# Side-chain swaps in a nanobody against a Flavobacteriales carrier domain

The starting design was a 121-residue nanobody (VHH) modelled against a largely helical face of a carrier domain-containing protein from a Flavobacteriales bacterium. All structures here were predicted, and each effect on binding was read from the computed interface rather than measured.

Target sequence: MSLNEVTLRERVRAALAPRLAEMGLTQADVGDGMSLTQSGVLDSFALMELIGGLEQALGVELDFEAIEPERITTVKGLASAFAQALAA

Starting nanobody: EVQLVESGGGLVQAGGFLRLSCELRGSTISGKFIAWFRQAPGKEREFVAGMGSSIYYAEFVKGRFTISRDNAKSTVYLQMSSLKPEDTAIYFCARVRVLFGKVFVLPNTYWGRGTQVTVSS

Predicted structure:
């Protein structure tokens, strides 16, 4: 497991924390492979805002047209996508 | 610093043609989705057309406008034909995001200053 991807999952989870708190959920309630949109944790606008914030903090932009939408709806998939964008 | 610069607006008669240009300065246009919006007096800004890897048109366009790009010039064009008085508006280009087939305008979206299009009857 690359150190970069571990750190990125932590970054994604930190970005989720305010939303989880609003819902009365904890990090343990959110699996790395759980769909954030199908679970109702985020609607599509909230997901886009979360991604935009991560992009700004990390200094990189994801190409949504090059990424399967399902990949960026999970903690694992977002971390992987950002790891690839940062490596480029 | 990233800037979007619109040009090509003007006064035309109904049925006429215009080509709008949107130049992205300070960044590569590659991998970015650039969209045209318009705002008529007293109305909200509305999506017209956008282009990245895919092309999207608003329903009211109905084949009258064509969006294209020239990567070497970092420029997106909107070719407008069969113009109607209801097309009168300030036209803005913006860098936007697309996810799940939807266009998202975020608080940090880059906007141009706009170019006026006036279509007389």
């Amino acid at each position: 497991m690359s150190l970069n991807e571990v750190t990125l999952r932590e970054r994604v989870r930190a970005a989720l924390a305010p939303r989880l708190a609003e819902m009365g959920l904890t990090q343990a309630d959110v699996g790395d492979g759980m769909s954030l949109t199908q679970s109702g944790v985020l609607d599509s606008f909230a997901l886009m805002e979360l991604i935009g914030g991560l992009e700004q903090a990390l200094g990189v932009e994801l190409d949504f047209e090059a990424i399967e939408p399902e990949r960026i709806t999970t903690v694992k998939g977002l971390a992987s996508a950002f790891a690839q964008a940062l490596a480029a | 610093e990233v800037q979007l610069v619109e040009s090509g607006g003007g006064l035309v008669q109904a049925g006429g043609f215009l080509r709008l240009s949107c130049e992205l300065r300070g960044s590569t246009i590659s991998g970015k989705f650039i969209a045209w919006f318009r705002q008529a007096p007293g109305k909200e800004r509305e999506f017209v057309a956008g282009m990245g890897s895919s092309i999207y048109y608003a329903e009211f366009v109905k084949g009258r406008f064509t969006i294209s790009r020239d990567n070497a010039k970092s420029t997106v064009y909107l070719q407008m034909s069969s113009l109607k008085p209801e097309d009168t508006a300030i036209y803005f280009c913006a860098r936007v995001r697309v996810l799940f087939g939807k266009v998202f305008v975020l608080p940090n979206t880059y906007w141009g200053r706009g170019t006026q299009v006036t279509v007389s009857s």

Residues are numbered sequentially along each chain, without an antibody numbering scheme.

The nanobody's CDR3 loop supplied most of the interface. Its Leu99, Phe100, Phe104 and Leu106 covered a mostly hydrophobic target patch that included Phe45, Leu47, Met48, Phe64, Pro69 and Ile72. Alongside, binder Arg95 and Arg97 formed salt bridges with target Glu61 and Glu55, respectively. From CDR2, Ser53 and Ser54 hydrogen-bonded to target Glu65.

Each mutant carried one swap in the nanobody and was compared with the current lead, the best design up to that point.

## Gly52Gln

Gly52Gln, in CDR2, was predicted to boost binding greatly. Glycine, which has no side chain, had only grazed target Glu65. Glutamine lay against that residue and hydrogen-bonded to target Asp63. Its neutral amide can donate a hydrogen bond to a carboxylate, which probably suited this acidic stretch. The mutant became the current lead.

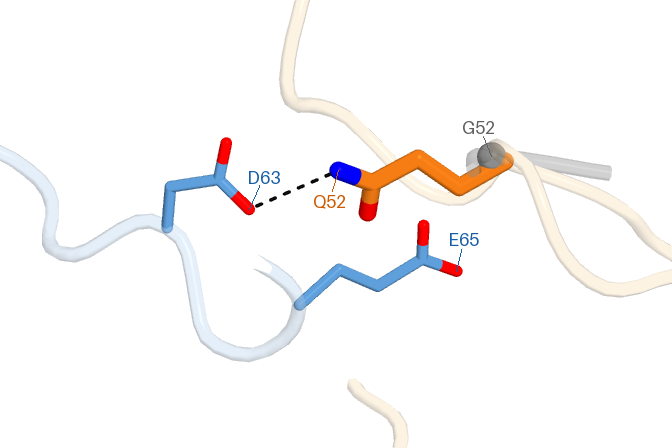
Gly52Gln with the old residue in gray, the new side chain in orange, and target Asp63 and Glu65 in blue. The close-ups each come from a single predicted structure, whose polar contacts are dashed; the text counts only contacts that most of the models share.

## Phe100His

The CDR3 mutant Phe100His ranked worse and was set aside. In the current lead, the phenylalanine rested on target Pro69. Histidine did too, but neighboring binder Leu99 lost contact with target Phe64. The more polar ring may have been a poorer partner for this nonpolar surface.

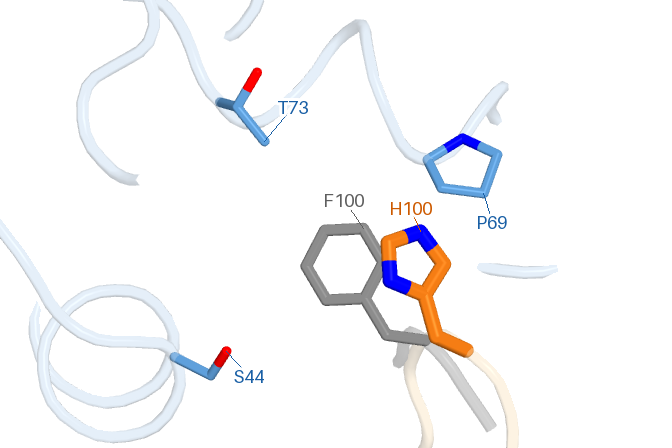
Phe100His beside target Ser44, Pro69 and Thr73.

## Phe104Ala

Predicted binding was weaker with Phe104Ala, so the current lead stayed. The CDR3 ring had covered target Ser44, Phe45 and Met48, whereas alanine reached only Phe45 and Met48. Elsewhere, binder Leu99 gained contact with target Leu47, and binder Arg97 lost target Met48. A methyl group presumably buried too little of this helix to replace the ring.

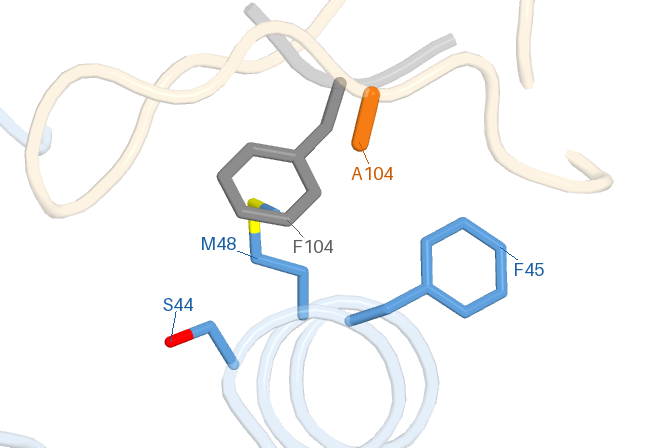
Phe104Ala with target Ser44, Phe45 and Met48.

## Phe100Leu

Phe100Leu was expected to help, and it joined Gln52 in the current lead. Leucine kept the contact with target Pro69 and added Thr73. Next door, binder Leu99 gave up target Pro69 for Leu47 and Ile51, while binder Leu106 lost target Phe45. A flexible side chain that remained nonpolar may have let CDR3 settle more closely into the hydrophobic patch.

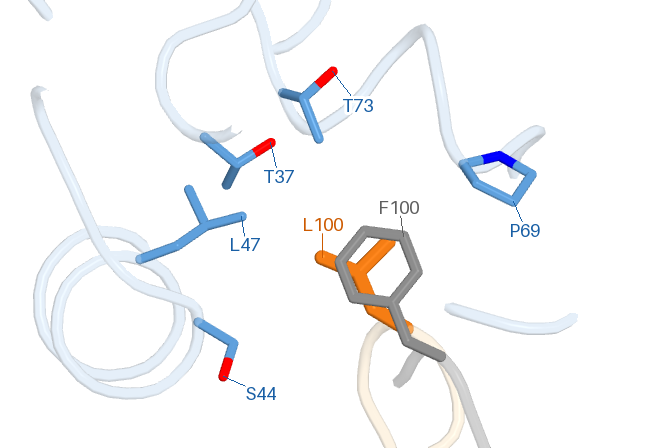
Phe100Leu among target Thr37, Ser44, Leu47, Pro69 and Thr73.

## Val98Thr

Val98Thr was predicted to be strongly deleterious and was dropped. Both side chains at this CDR3 position merely brushed target Phe64, so the contacts did not explain the result. Threonine has nearly the shape of valine but carries a hydroxyl, which might have disturbed the loop's own packing.

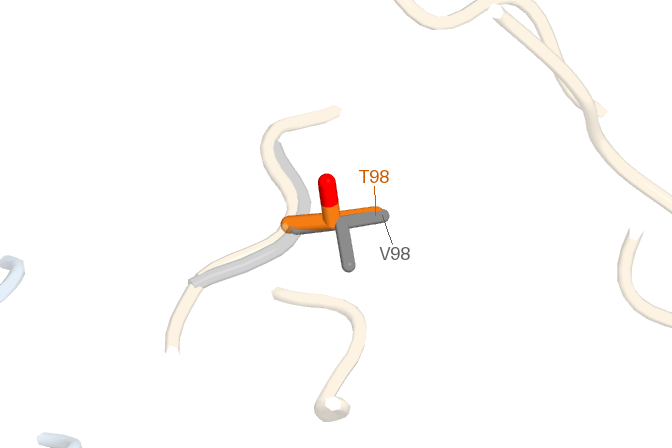
Val98Thr, with no target residue near enough to draw.

## Leu99Asn

With Leu99Asn, predicted binding was much weaker. Leucine had nestled among target Leu47, Met48, Ile51, Phe64 and Ile72, and asparagine retained only Met48. Binder Arg97 also lost target Met48, and binder Leu100 lost target Thr73. A new salt bridge from binder Lys32 to target Glu61 and a contact from binder Leu106 to target Phe45 did not compensate. The polar amide seemed ill suited to this hydrophobic site, and leucine stayed.

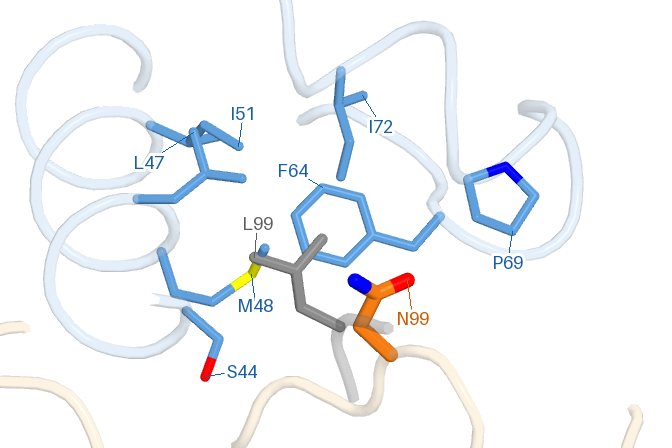
Leu99Asn amid target residues including Leu47, Met48, Ile51, Phe64 and Ile72.

## Lys102Glu

The charge reversal Lys102Glu was predicted to be neutral and was not carried forward. Lysine and glutamate each hydrogen-bonded to target Ser44. Serine can both donate and accept hydrogen bonds, which may be why either charge was tolerated at this CDR3 position.

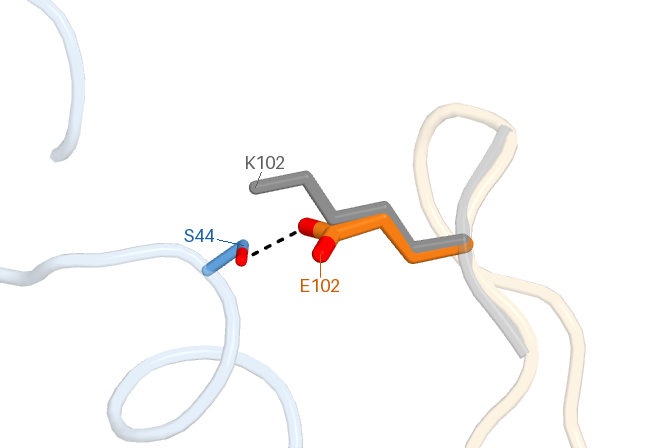
Lys102Glu next to target Ser44.

## Ser53Asp

Ser53Asp ranked about level with the current lead, which was retained. The backbone hydrogen bond from this CDR2 position to target Glu65 survived, but serine's side-chain bond gave way to a negative charge close to the glutamate. Although like charges repel, the cost appeared negligible, perhaps because the backbone contact mattered most.

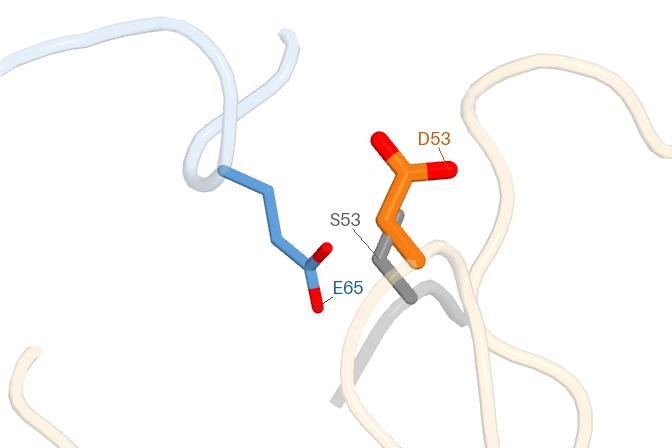
Ser53Asp alongside target Glu65.

## Arg97Met

Arg97Met was predicted to diminish binding sharply and was discarded. In CDR3, arginine had laid its stem against target Met48 and Phe64, formed a salt bridge with Glu55 and hydrogen-bonded to the backbone of Leu62. The mutant could not be placed reliably, so its contacts were unknown. Methionine can mimic the stem but not the charged tip, suggesting that the polar interactions were important.

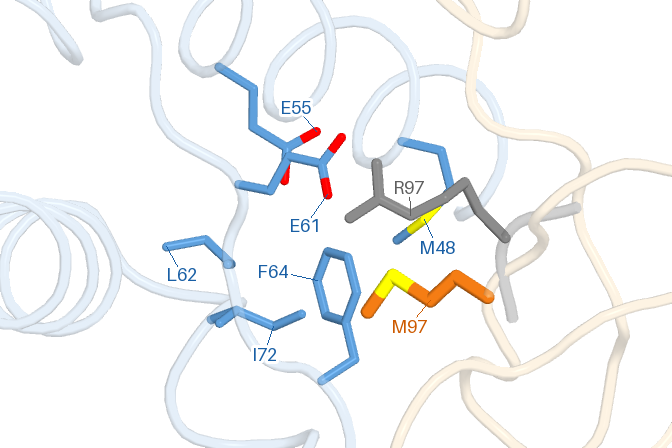
Arg97Met with target Met48, Glu55, Glu61, Leu62, Phe64 and Ile72.

## Ser53Ile

Predicted binding was essentially unchanged by Ser53Ile, and serine stayed. Isoleucine kept the backbone hydrogen bond to target Glu65 and leaned against that residue in place of serine's side-chain bond. Binder Ser54 gained a hydrogen bond to the same glutamate. As with aspartate, the result pointed to a position that worked mainly through its backbone.

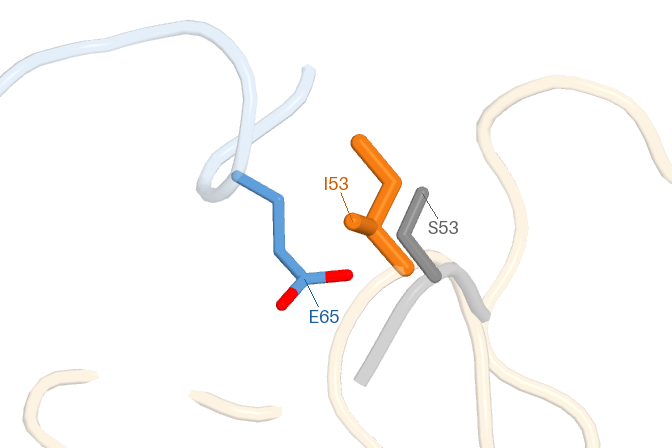
Ser53Ile beside target Glu65.

## Gln52Thr

Gln52Thr ranked far worse, leaving glutamine in place. Threonine still touched target Glu65 but made no hydrogen bond to Asp63. Binder Ser54 also lost its backbone bond to target Glu65, and binder Leu99 lost target Ile51. Polarity alone was apparently insufficient: like glycine, threonine probably lacked the reach to engage the target aspartate.

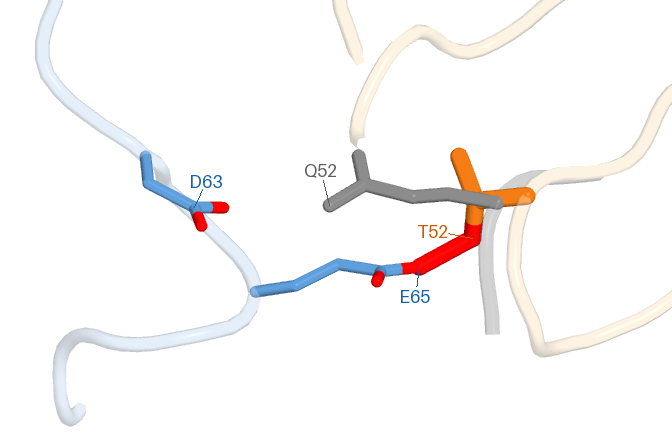
Gln52Thr with target Asp63 and Glu65.

## Val98Trp

Val98Trp was expected to hurt considerably and was rejected. Despite its size, tryptophan only skimmed target Phe64, as valine had. Binder Leu99 lost target Ile51, however, and binder Leu100 lost target Thr73. Together with the threonine mutant, this suggested that a compact, nonpolar residue here supported the shape of CDR3.

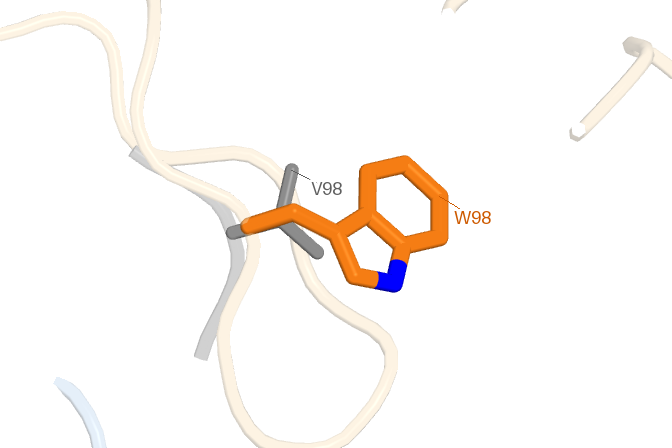
Val98Trp, with no target residue within drawing distance.

## Leu99Ile

Predicted binding fell steeply with Leu99Ile, and the swap was not kept. Leucine's seat among target Leu47, Met48, Ile51, Phe64 and Ile72 gave way to a placement too uncertain to interpret. Isoleucine is similarly hydrophobic but branches closer to the backbone, so the site may have depended on shape as well as nonpolar character.

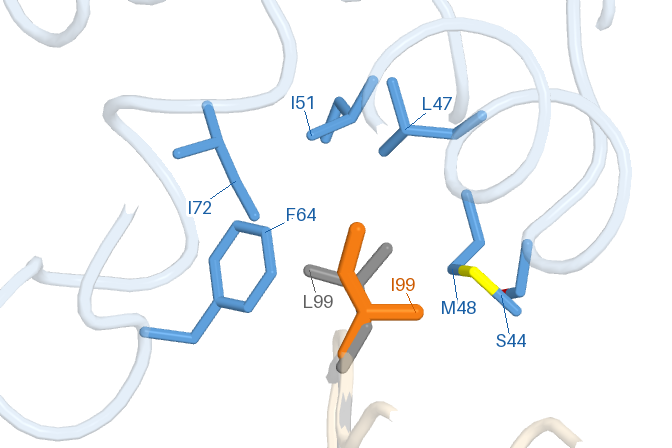
Leu99Ile among target Ser44, Leu47, Met48, Ile51, Phe64 and Ile72.

## Arg97Pro

The Arg97Pro mutant ranked far worse and was abandoned. As with methionine, no trustworthy arrangement of the complex emerged. Proline's side chain cannot reproduce arginine's salt bridge to target Glu55 or its hydrogen bond to target Leu62. Its ring also restricts the backbone, which could have distorted the loop.

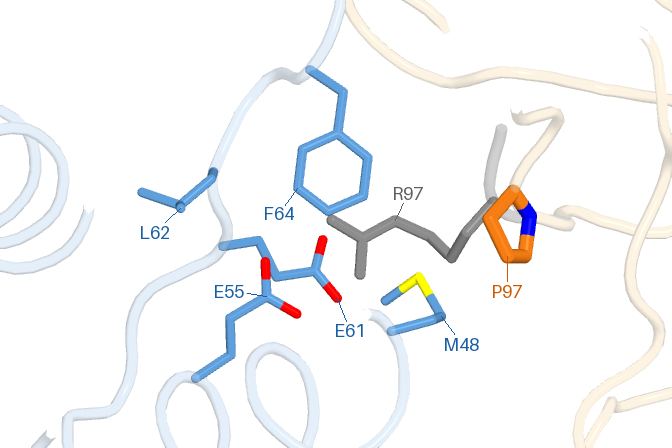
Arg97Pro laid onto the earlier design's pose, with target Met48, Glu55, Glu61, Leu62 and Phe64.

## Tyr56Ile

Tyr56Ile was predicted to be beneficial and entered the current lead alongside Gln52 and Leu100. Neither side chain at this CDR2 position touched the target consistently, but nearby binder Ser54 gained a hydrogen bond to target Glu65. The effect may have been indirect, through the loop's conformation. That bond alone was an incomplete explanation, since it had also appeared with the neutral Ser53Ile.

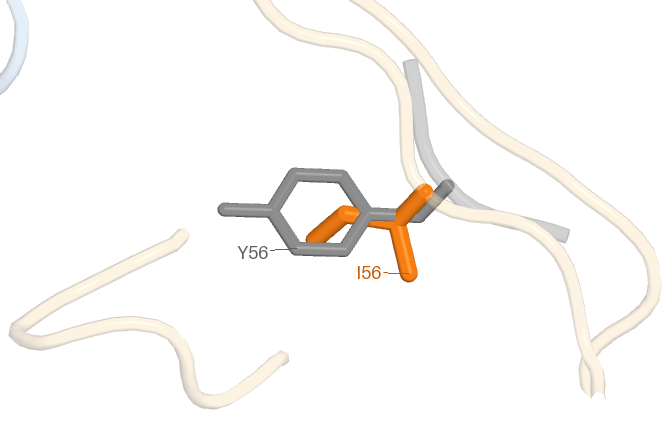
Tyr56Ile, with no target residue close enough to show.

## Lys102Glu

Repeated on the lead containing Ile56, Lys102Glu again ranked about the same and was left out. Lysine now made only glancing contact with target Ser44, whereas glutamate hydrogen-bonded to it. An added hydrogen bond can be worth little when water serves both partners equally well, as may have happened here.

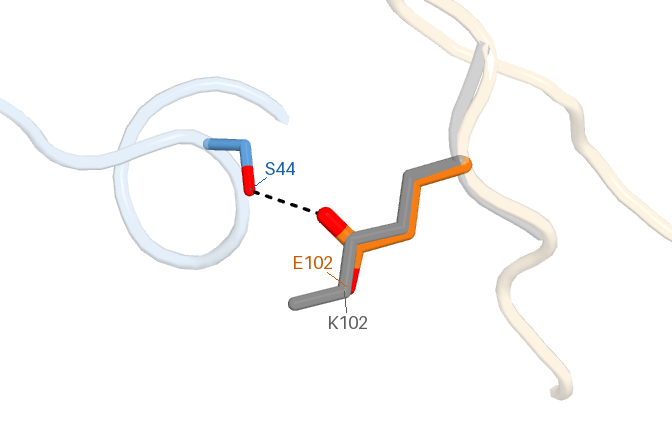
Lys102Glu shown with target Ser44.

## Phe104Ser

Phe104Ser was predicted to diminish binding greatly, so phenylalanine stayed. Where the ring had spread over target Ser44, Phe45 and Met48, serine scarcely reached Phe45 and Met48. Binder Leu99 also lost target Ile51. Like alanine, serine removed bulk, and its hydroxyl was probably a further mismatch for this nonpolar surface.

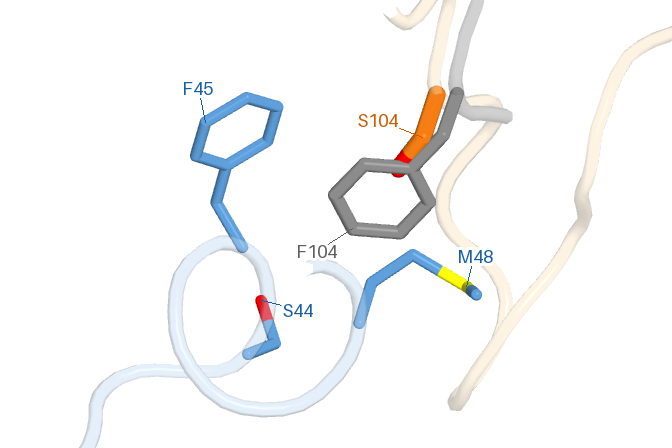
Phe104Ser facing target Ser44, Phe45 and Met48.

## Leu99Arg

Leu99Arg ranked worse and was not adopted. Of leucine's hydrophobic partners, arginine kept only target Met48, though it added a hydrogen bond to the backbone of target Pro69. Binder Lys32 gained a salt bridge to target Glu61, and binder Leu106 and Pro107 picked up target Phe45 and Glu49, respectively, while binder Leu100 lost target Thr73. These scattered gains apparently could not replace leucine's close fit.

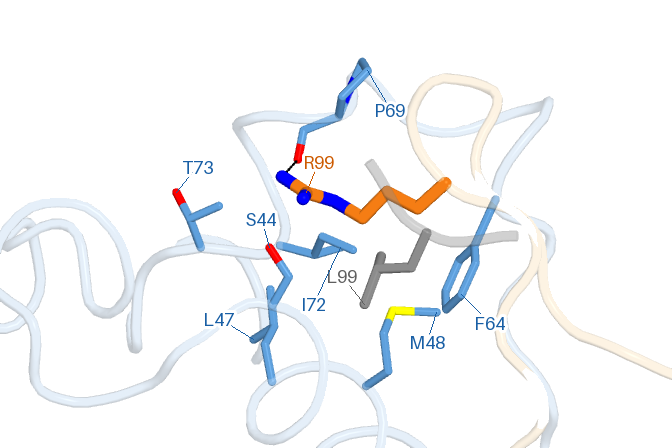
Leu99Arg amid target residues including Leu47, Met48, Phe64, Pro69 and Ile72.

## Arg95His

Arg95His was expected to hurt binding severely, and the current lead stood. Arginine had formed a salt bridge from CDR3 to target Glu61, which histidine hardly reached. Binder Arg97 gained packing and a salt bridge with that glutamate, but this did not rescue the mutant. Histidine is shorter and mostly uncharged at neutral pH, so it likely lacked both the reach and the charge needed.

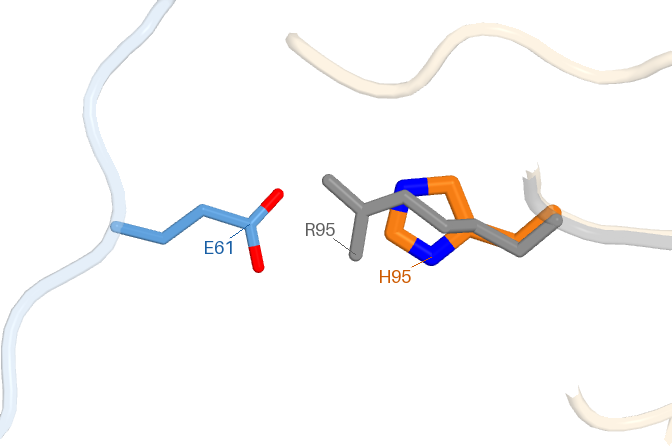
Arg95His near target Glu61.

## The final design: Gly52Gln/Tyr56Ile/Phe100Leu

The best design overall carried Gly52Gln/Tyr56Ile/Phe100Leu. It ranked far better than the starting nanobody, and its interface was predicted with confidence.

Final nanobody: EVQLVESGGGLVQAGGFLRLSCELRGSTISGKFIAWFRQAPGKEREFVAGMQSSIIYAEFVKGRFTISRDNAKSTVYLQMSSLKPEDTAIYFCARVRVLLGKVFVLPNTYWGRGTQVTVSS

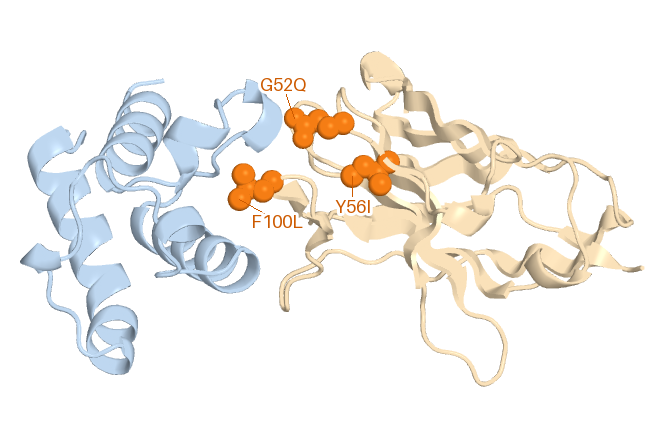
The whole final complex, with the target in pale blue, the binder in pale orange and the side chains that differ from the start as orange spheres.

## What this target wants from a binder

The predictions favored well-fitted nonpolar side chains over the patch around target Met48. On the binder, that meant leucine specifically at 99, a large hydrophobic residue such as phenylalanine at 104, and leucine rather than either ring tried at 100. Valine at 98 and isoleucine at 56 were preferred despite little or no target contact, possibly because they shaped the loops.

For the target's acidic residues, the predictions favored long side chains with polar tips: binder Arg95 for target Glu61, binder Arg97 for target Glu55 and the Leu62 backbone, and binder Gln52 for target Asp63. The backbone of binder residues 53 and 54 held target Glu65, and binder positions 53 and 102 tolerated the swaps tried without gain.

The predictions argued against replacing either binder arginine, shortening the side chain at 52, shrinking the one at 104, or adding polarity or bulk at 98. At 99, they disfavored polar and charged replacements, and even the differently branched isoleucine.